# Interface edits in a nanobody directed at a bacterial response regulator domain

Target, a bacterial response regulatory domain-containing protein (possibly a single domain of it): MRVLIVEDEPLIRLGLATAVEEAGYEVVEAGNATEAIRRLEADPQIRLLLTDVDMPGGMDGIALAHHVRDRWPPVRLIVISGKIGVRPGQLPSGARFVSKPYQEPALLAMVAAMAAPDAEAP

Starting binder, a 118-residue nanobody (VHH): QVQLQESGGGLVQPGGSLRLSCAASGSISSIDVMGWYRQVPGKERELVATITRGGVPAFADSARGRFTISRGNAKNTVYLQMNNLKPEDTAVYYCWSFWLDGGANMTWGQGTQVTVSS

Predicted starting complex, target first:
Amino acid sequence: MRVLIVEDEPLIRLGLATAVEEAGYEVVEAGNATEAIRRLEADPQIRLLLTDVDMPGGMDGIALAHHVRDRWPPVRLIVISGKIGVRPGQLPSGARFVSKPYQEPALLAMVAAMAAPDAEAP
Amino acid sequence: QVQLQESGGGLVQPGGSLRLSCAASGSISSIDVMGWYRQVPGKERELVATITRGGVPAFADSARGRFTISRGNAKNTVYLQMNNLKPEDTAVYYCWSFWLDGGANMTWGQGTQVTVSS
């Protein structure tokens, strides 16, 4: 089970990747949507994408989520946001949403729920 | 909210050893990752080593085999043992920490100079 983490801040990305790895998952990192797509094209074992859409140019994360839903339907999606004005309809169907502020157990519980073999995205 | 204090830098001959320490203080919740980066003047900071709350280390290629990293008993202190130091290891070494509380957070220390001079 491999998780793709998309985060443009390298140190935040390293910290997130490290925390998710400690929880027992293999992690692939991407710094932007273009790199994320390349990772998905190269690695069929990626089954979960985790992306923060509050990044500078944050529409890249929402656009990425829709692109991944369209192109890799089995890949499950977790979207993190704290932006005022992000509407539920902006996310692809079946995406799980984590609002800021969040706590580590809640984030990792969402990852575990989405990584479970019998957890199918609707 | 979290402050990092480094110590242990200094001047050493090639082949020598140094031990760096970093202590976290302030509003201390559990820190998920602590580590060390270094910066040579005119270059970007580069990763040296990290260690998780559970004690799992990771190293950049330049450090693997020569450096070790550990956390103290309270797990808000990190140590970098640097052995077989080379002139290329001369840099300012920065402590770094990361934690998940209300979101993803990180902070840097002030840095400590390591100089390996032949």

The site comprised a helical stretch of the target (L11, I12, L14, G15, L16, T18, A19 and E22) and a second segment running from a strand (K100) through a loop (P101, Y102 and Q103) into a helix (E104 and L107). The starting binder met it mainly through CDR3, with contributions from CDR1, CDR2 and the framework.

All structures were computer models, and all effects on binding were predicted from them rather than measured. Residues are numbered sequentially along each chain, not by an antibody scheme. Every edit was made in the binder, and each mutant was compared with the reference, the best design up to that point.

## 1. D32->G

The CDR1 edit D32->G increased predicted affinity. Binder D32 had placed its carboxylate near that of target E104, whereas glycine made no persistent contact with the target. The gain therefore probably came from relieving repulsion between like charges. This mutant became the reference.

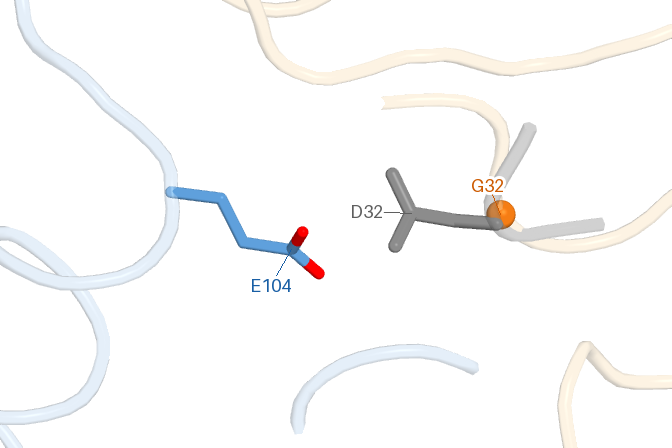
D32->G near target E104, with the old side chain in gray, the new one in orange and target residues in blue, as in all close-ups. Throughout, dashed lines are the polar contacts of just the one model drawn; the discussion ignores those that don't recur across predictions.

## 2. G102->R

With G102->R in CDR3, the design ranked much lower. Binder G102 had formed a main-chain hydrogen bond with the backbone of target Y102, but the mutant could not be placed reliably on the target. Such pairing brings two backbones close together, and a long, charged side chain may have been hard to accommodate. The edit was discarded.

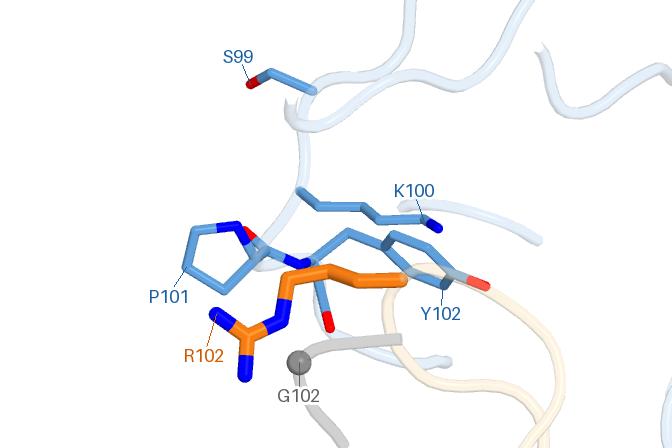
G102->R superposed on the reference pose, with target S99, K100, P101 and Y102.

## 3. G54->L/F98->E/G103->T

The triple mutant G54->L/F98->E/G103->T was a far poorer predicted binder, and it had no well-defined binding mode. In the reference, the backbone of G54 (CDR2) hydrogen-bonded to target E22, while in CDR3, F98 lay against target I12, G15 and L16, and G103 only grazed target Y102. Putting a carboxylate on the nonpolar patch beneath binder F98 was plausibly costly, but the three effects could not be separated. None of the edits was kept.

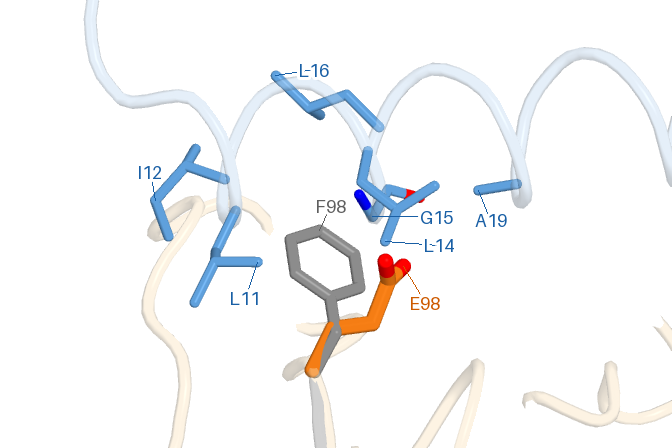
F98->E superposed on the reference pose, with target L11, I12, L14, G15, L16 and A19.

## 4. L100->S

Predicted affinity fell sharply with L100->S. This CDR3 leucine had rested against target Y102 and E104, and with serine the model found no dependable pose. A small, polar side chain presumably could not cover the surface that leucine had buried. The reference was unchanged.

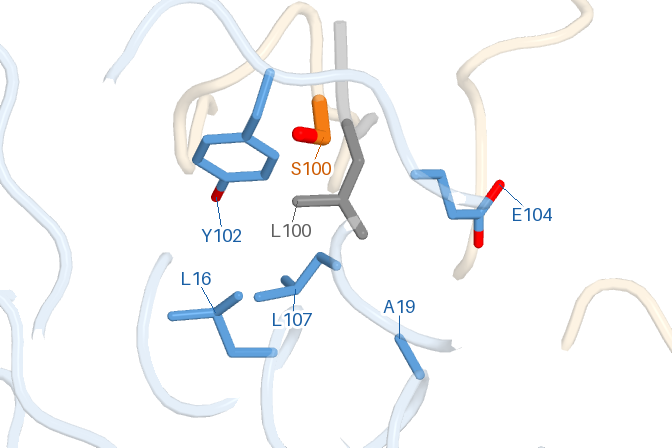
L100->S superposed on the reference pose, with target L16, A19, Y102, E104 and L107.

## 5. L100->I

L100->I gave a better predicted binder. Isoleucine preserved the contacts of leucine with target Y102 and E104 and also touched target Q103 between them. The two side chains have the same volume and similar hydrophobicity, so the earlier branch point of isoleucine seems to have suited the local shape. The edit was carried forward alongside D32->G.

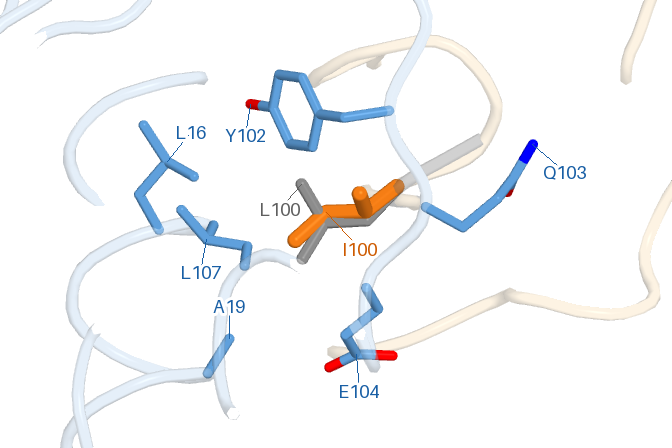
L100->I with target L16, A19, Y102, Q103, E104 and L107.

## 6. T52->H/F98->W/A104->L

Together, T52->H/F98->W/A104->L were expected to hurt binding severely. Binder T52 (CDR2) had touched target T18 and hydrogen-bonded to target E22. In CDR3, F98 had covered target I12, G15 and L16, and A104 had also met target I12 and L16. The mutant's placement was uncertain. Every edit added bulk, two of them over the same patch, so crowding was a reasonable explanation, although no single edit could be blamed. All three were dropped.

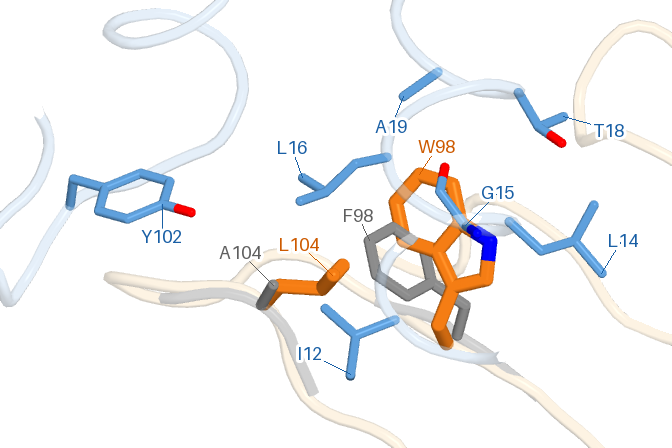
A104->L and F98->W superposed on the reference pose, with target I12, L14, G15, L16, T18, A19 and Y102.

## 7. T52->N/G54->L/A104->I

The combination T52->N/G54->L/A104->I ranked higher than the reference. In CDR2, N52 and L54 both leaned against target E22, replacing the hydrogen bonds that T52 and G54 had made to it, and the contact of binder T52 with target T18 disappeared. Binder R53, already paired with target E104, now also lay against target E22 and formed a salt bridge with it.

In CDR3, I104 met target I12 and L16 as alanine had, but with more nonpolar surface. Binder F98 lost contact with target I12, and binder G102 gained a backbone hydrogen bond to target Q103. Added ion pairing and fuller hydrophobic contact may both have contributed, but the credit belonged to the set as a whole. The result also suggested that G54->L alone did not account for the outcome of mutant 3. All three edits entered the reference.

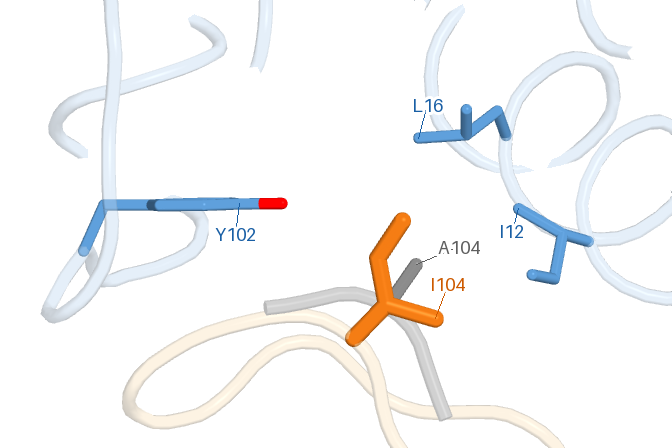
A104->I with target I12, L16 and Y102.

## 8. G103->A

G103->A caused a large decrease in predicted affinity. In the reference, this CDR3 glycine was hydrogen-bonded to target Y102, backbone to backbone. Alanine merely brushed that residue, and neighboring binder G102 lost its hydrogen bond to target Q103. Since only a methyl group had been added, the loop probably needed either the close approach or the backbone angles that glycine allows. Glycine was retained.

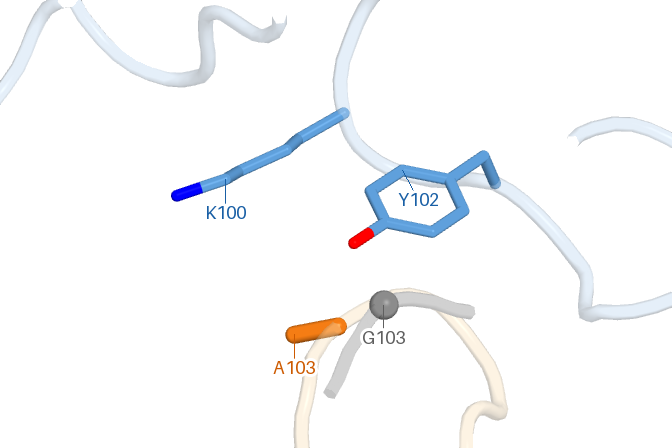
G103->A with target K100 and Y102.

## 9. F98->Y

The F98->Y mutant ranked far below the reference. Binder F98 had sat over target G15 and L16, where the glycine's lack of a side chain lets a ring approach the helix closely. No convincing complex was obtained with tyrosine. Its hydroxyl may have lacked room or a hydrogen-bond partner, in keeping with the poor showing of the combinations containing glutamate or tryptophan here. The edit was rejected.

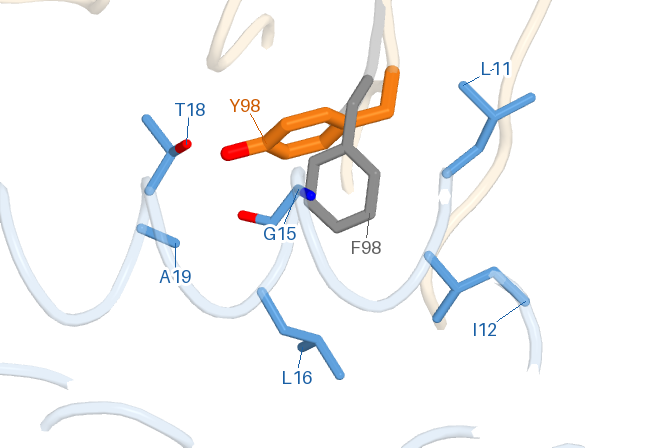
F98->Y superposed on the reference pose, with target L11, I12, G15, L16, T18 and A19.

## 10. G103->R

Introducing G103->R was expected to hurt binding greatly. The model no longer settled on a pose, so nothing could be identified in place of the glycine's main-chain bond to target Y102. As alanine had also been costly, the likelier problem was the presence of a side chain, more than its charge. The reference stood.

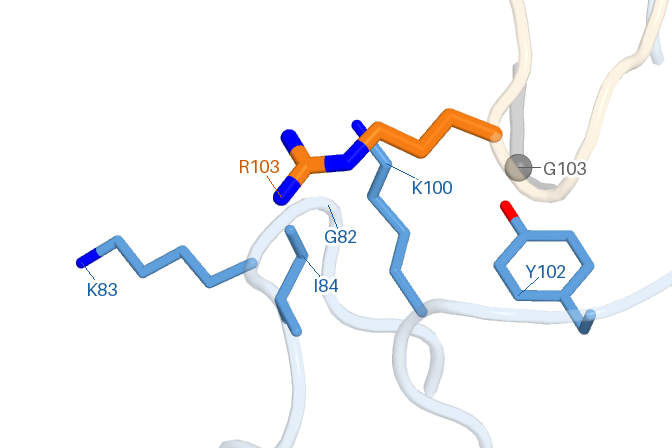
G103->R superposed on the reference pose, with target G82, K83, I84, K100 and Y102.

## 11. I100->F

I100->F produced a much poorer predicted binder. Isoleucine had spanned target Y102, Q103 and E104. Phenylalanine kept only the last of these and reached toward target A19, while binder F98 lost its contact with target L16. The larger, flat ring apparently sat differently and disturbed nearby packing, so hydrophobicity alone seemed insufficient. Isoleucine was kept.

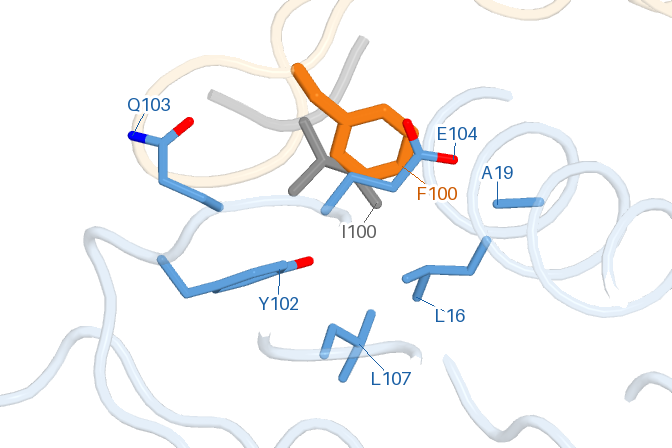
I100->F with target L16, A19, Y102, Q103, E104 and L107.

## 12. G102->F

Predicted affinity decreased with G102->F, though less steeply than it had with arginine at this position. The binder backbone still hydrogen-bonded to the main chain of target Y102 and to target Q103, so the contacts did not explain the loss. Both substitutions may have strained a loop conformation that favors glycine. The edit was not adopted.

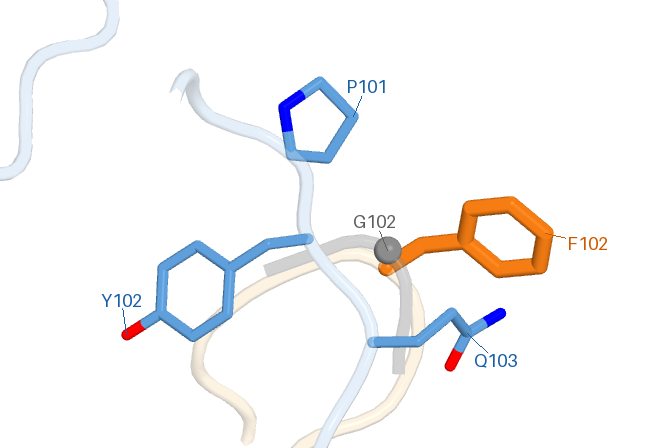
G102->F with target P101, Y102 and Q103.

## 13. R53->A

Truncation by R53->A lowered the ranking drastically. This CDR2 arginine had formed salt bridges with target E22 and E104, and it also engaged target E22 through packing and a backbone hydrogen bond. The alanine mutant had no reliable binding mode, probably because it lacked the positive charge that had linked the two acidic parts of the site. Arginine stayed in the reference.

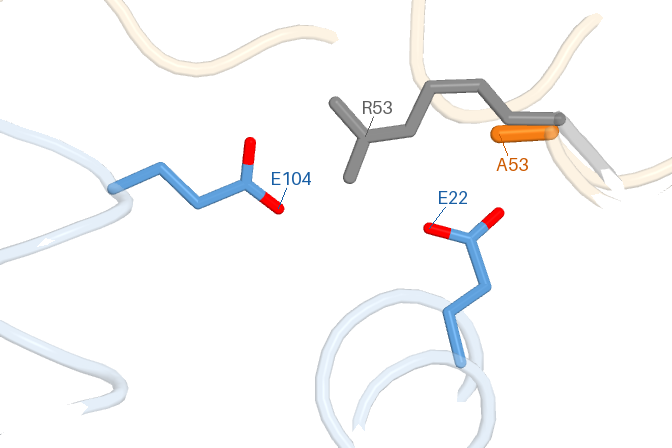
R53->A superposed on the reference pose, with target E22 and E104.

## 14. G103->Y

G103->Y was a far poorer predicted binder than the reference. Tyrosine made new contacts with target K100 and P101, but the main-chain bond to target Y102 was gone. Binder G102 also lost its hydrogen bond to target Q103, and binder R53 no longer packed against target E22. The added aromatic surface evidently did not make up for these losses, and the mutant was set aside.

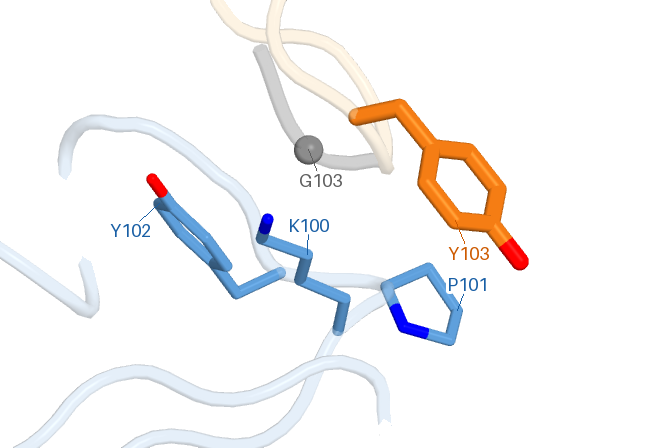
G103->Y with target K100, P101 and Y102.

## 15. I100->V

A steep drop in predicted affinity followed I100->V. Isoleucine had contacted target Y102, Q103 and E104, whereas the valine mutant could not be positioned with confidence. Valine has the same branching but one carbon fewer. Taken with serine and phenylalanine, this suggested a narrow preference for an aliphatic side chain the size of leucine or isoleucine. The edit was discarded.

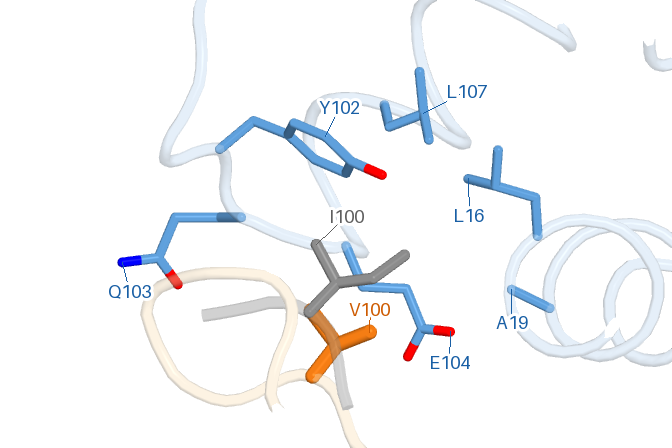
I100->V superposed on the reference pose, with target L16, A19, Y102, Q103, E104 and L107.

## 16. R53->F

With R53->F, binding was expected to suffer badly, and the pose again became uncertain. Phenylalanine supplied bulk that alanine had lacked, but it could not form the salt bridges with target E22 and E104. The two results together pointed to charge and hydrogen bonding, beyond size alone, as the arginine's contribution. The reference was retained.

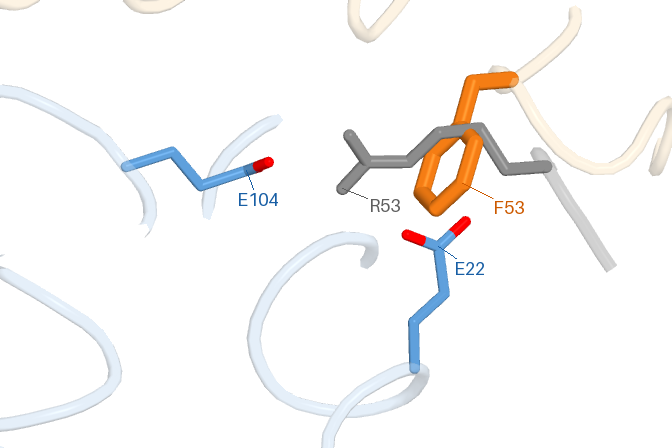
R53->F superposed on the reference pose, with target E22 and E104.

## 17. D101->L

The CDR3 edit D101->L ranked much lower. Aspartate had hydrogen-bonded to target Q103, while leucine made no lasting target contact, and binder R53 stopped packing against target E22. A polar interaction had thus been given up with no hydrophobic contact in return, which probably accounted for part of the loss. Aspartate was kept.

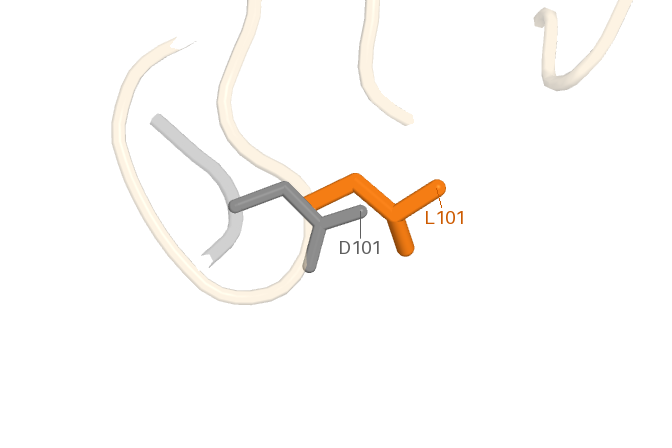
D101->L, with the reference binder superposed on the mutant's pose and no target residue near enough to be drawn.

## 18. V33->N

Predicted affinity was greatly reduced by V33->N. This CDR1 valine had rested on target T18, and the mutant yielded no trustworthy pose. Asparagine is similar in size but polar, so it may have been poorly suited to a contact that shielded it from water. The edit was not carried forward.

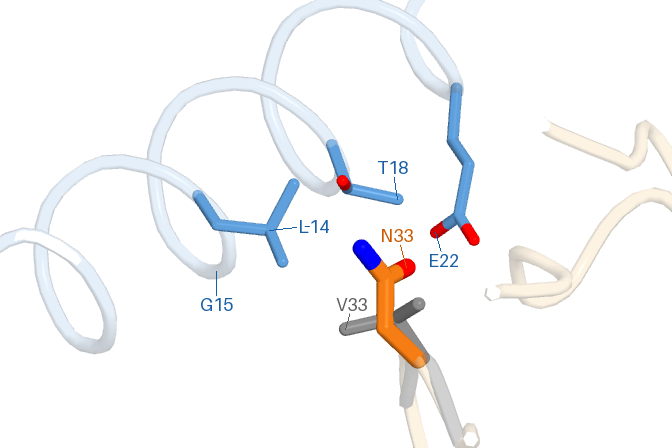
V33->N superposed on the reference pose, with target L14, G15, T18 and E22.

## 19. D101->E/G103->R/I104->L

D101->E/G103->R/I104->L gave a much poorer predicted binder, with no clear placement on the target. In the reference, these CDR3 positions had supplied, respectively, a hydrogen bond to target Q103, a main-chain bond to target Y102, and nonpolar contact with target I12 and L16. G103->R had been very damaging alone and could have explained the result, leaving the effects of the two conservative edits unresolved. None was kept.

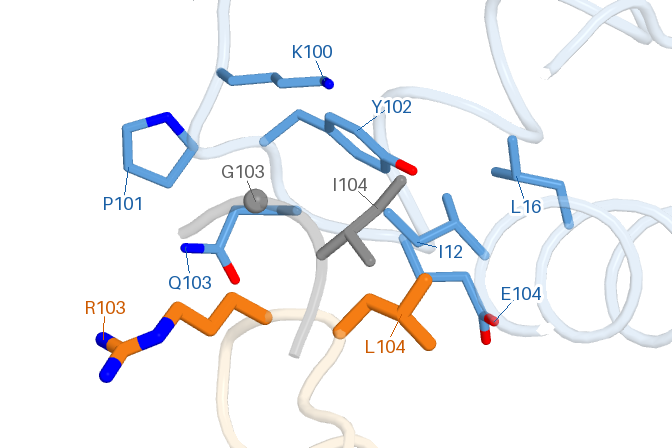
I104->L and G103->R with target I12, L16, K100, P101, Y102, Q103 and E104.

## Best design

The best design was mutant 7, which carried D32->G/T52->N/G54->L/L100->I/A104->I relative to the start. It ranked far higher than the starting nanobody, and its interface was modelled with confidence.

Final sequence: QVQLQESGGGLVQPGGSLRLSCAASGSISSIGVMGWYRQVPGKERELVATINRLGVPAFADSARGRFTISRGNAKNTVYLQMNNLKPEDTAVYYCWSFWIDGGINMTWGQGTQVTVSS

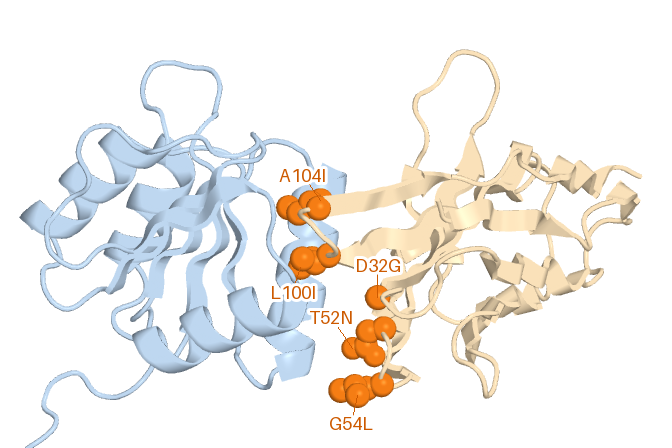
The final complex, with the target in pale blue, the binder in pale orange and side chains that differ from the start as orange spheres.

## What the predictions favored

On the target's helical face, the predictions favored closely fitted nonpolar side chains. Binder F98 lay over target G15 and L16, and binder V33 over target T18, and making either more polar was heavily penalized. Binder I104 covered target I12 and L16, although its benefit was seen only in combination. Binder Y37, W96, M106 and W108 surrounded target L11 but were never varied.

Near the acidic target residues E22 and E104, the models favored arginine at binder position 53, with glycine preferred to aspartate at binder position 32. Binder N52 and L54 suited target E22 as part of the set that included binder I104.

Along target Y102 to E104, the preferred CDR3 had isoleucine at position 100, aspartate at 101 to hydrogen-bond with target Q103, and glycines at 102 and 103 for backbone pairing with target Y102. The changes to avoid, by these predictions, were adding a side chain to either glycine, putting a smaller or aromatic residue at binder position 100, making binder position 101 hydrophobic, removing the charge of binder R53, and placing an acid at binder position 32 beside target E104.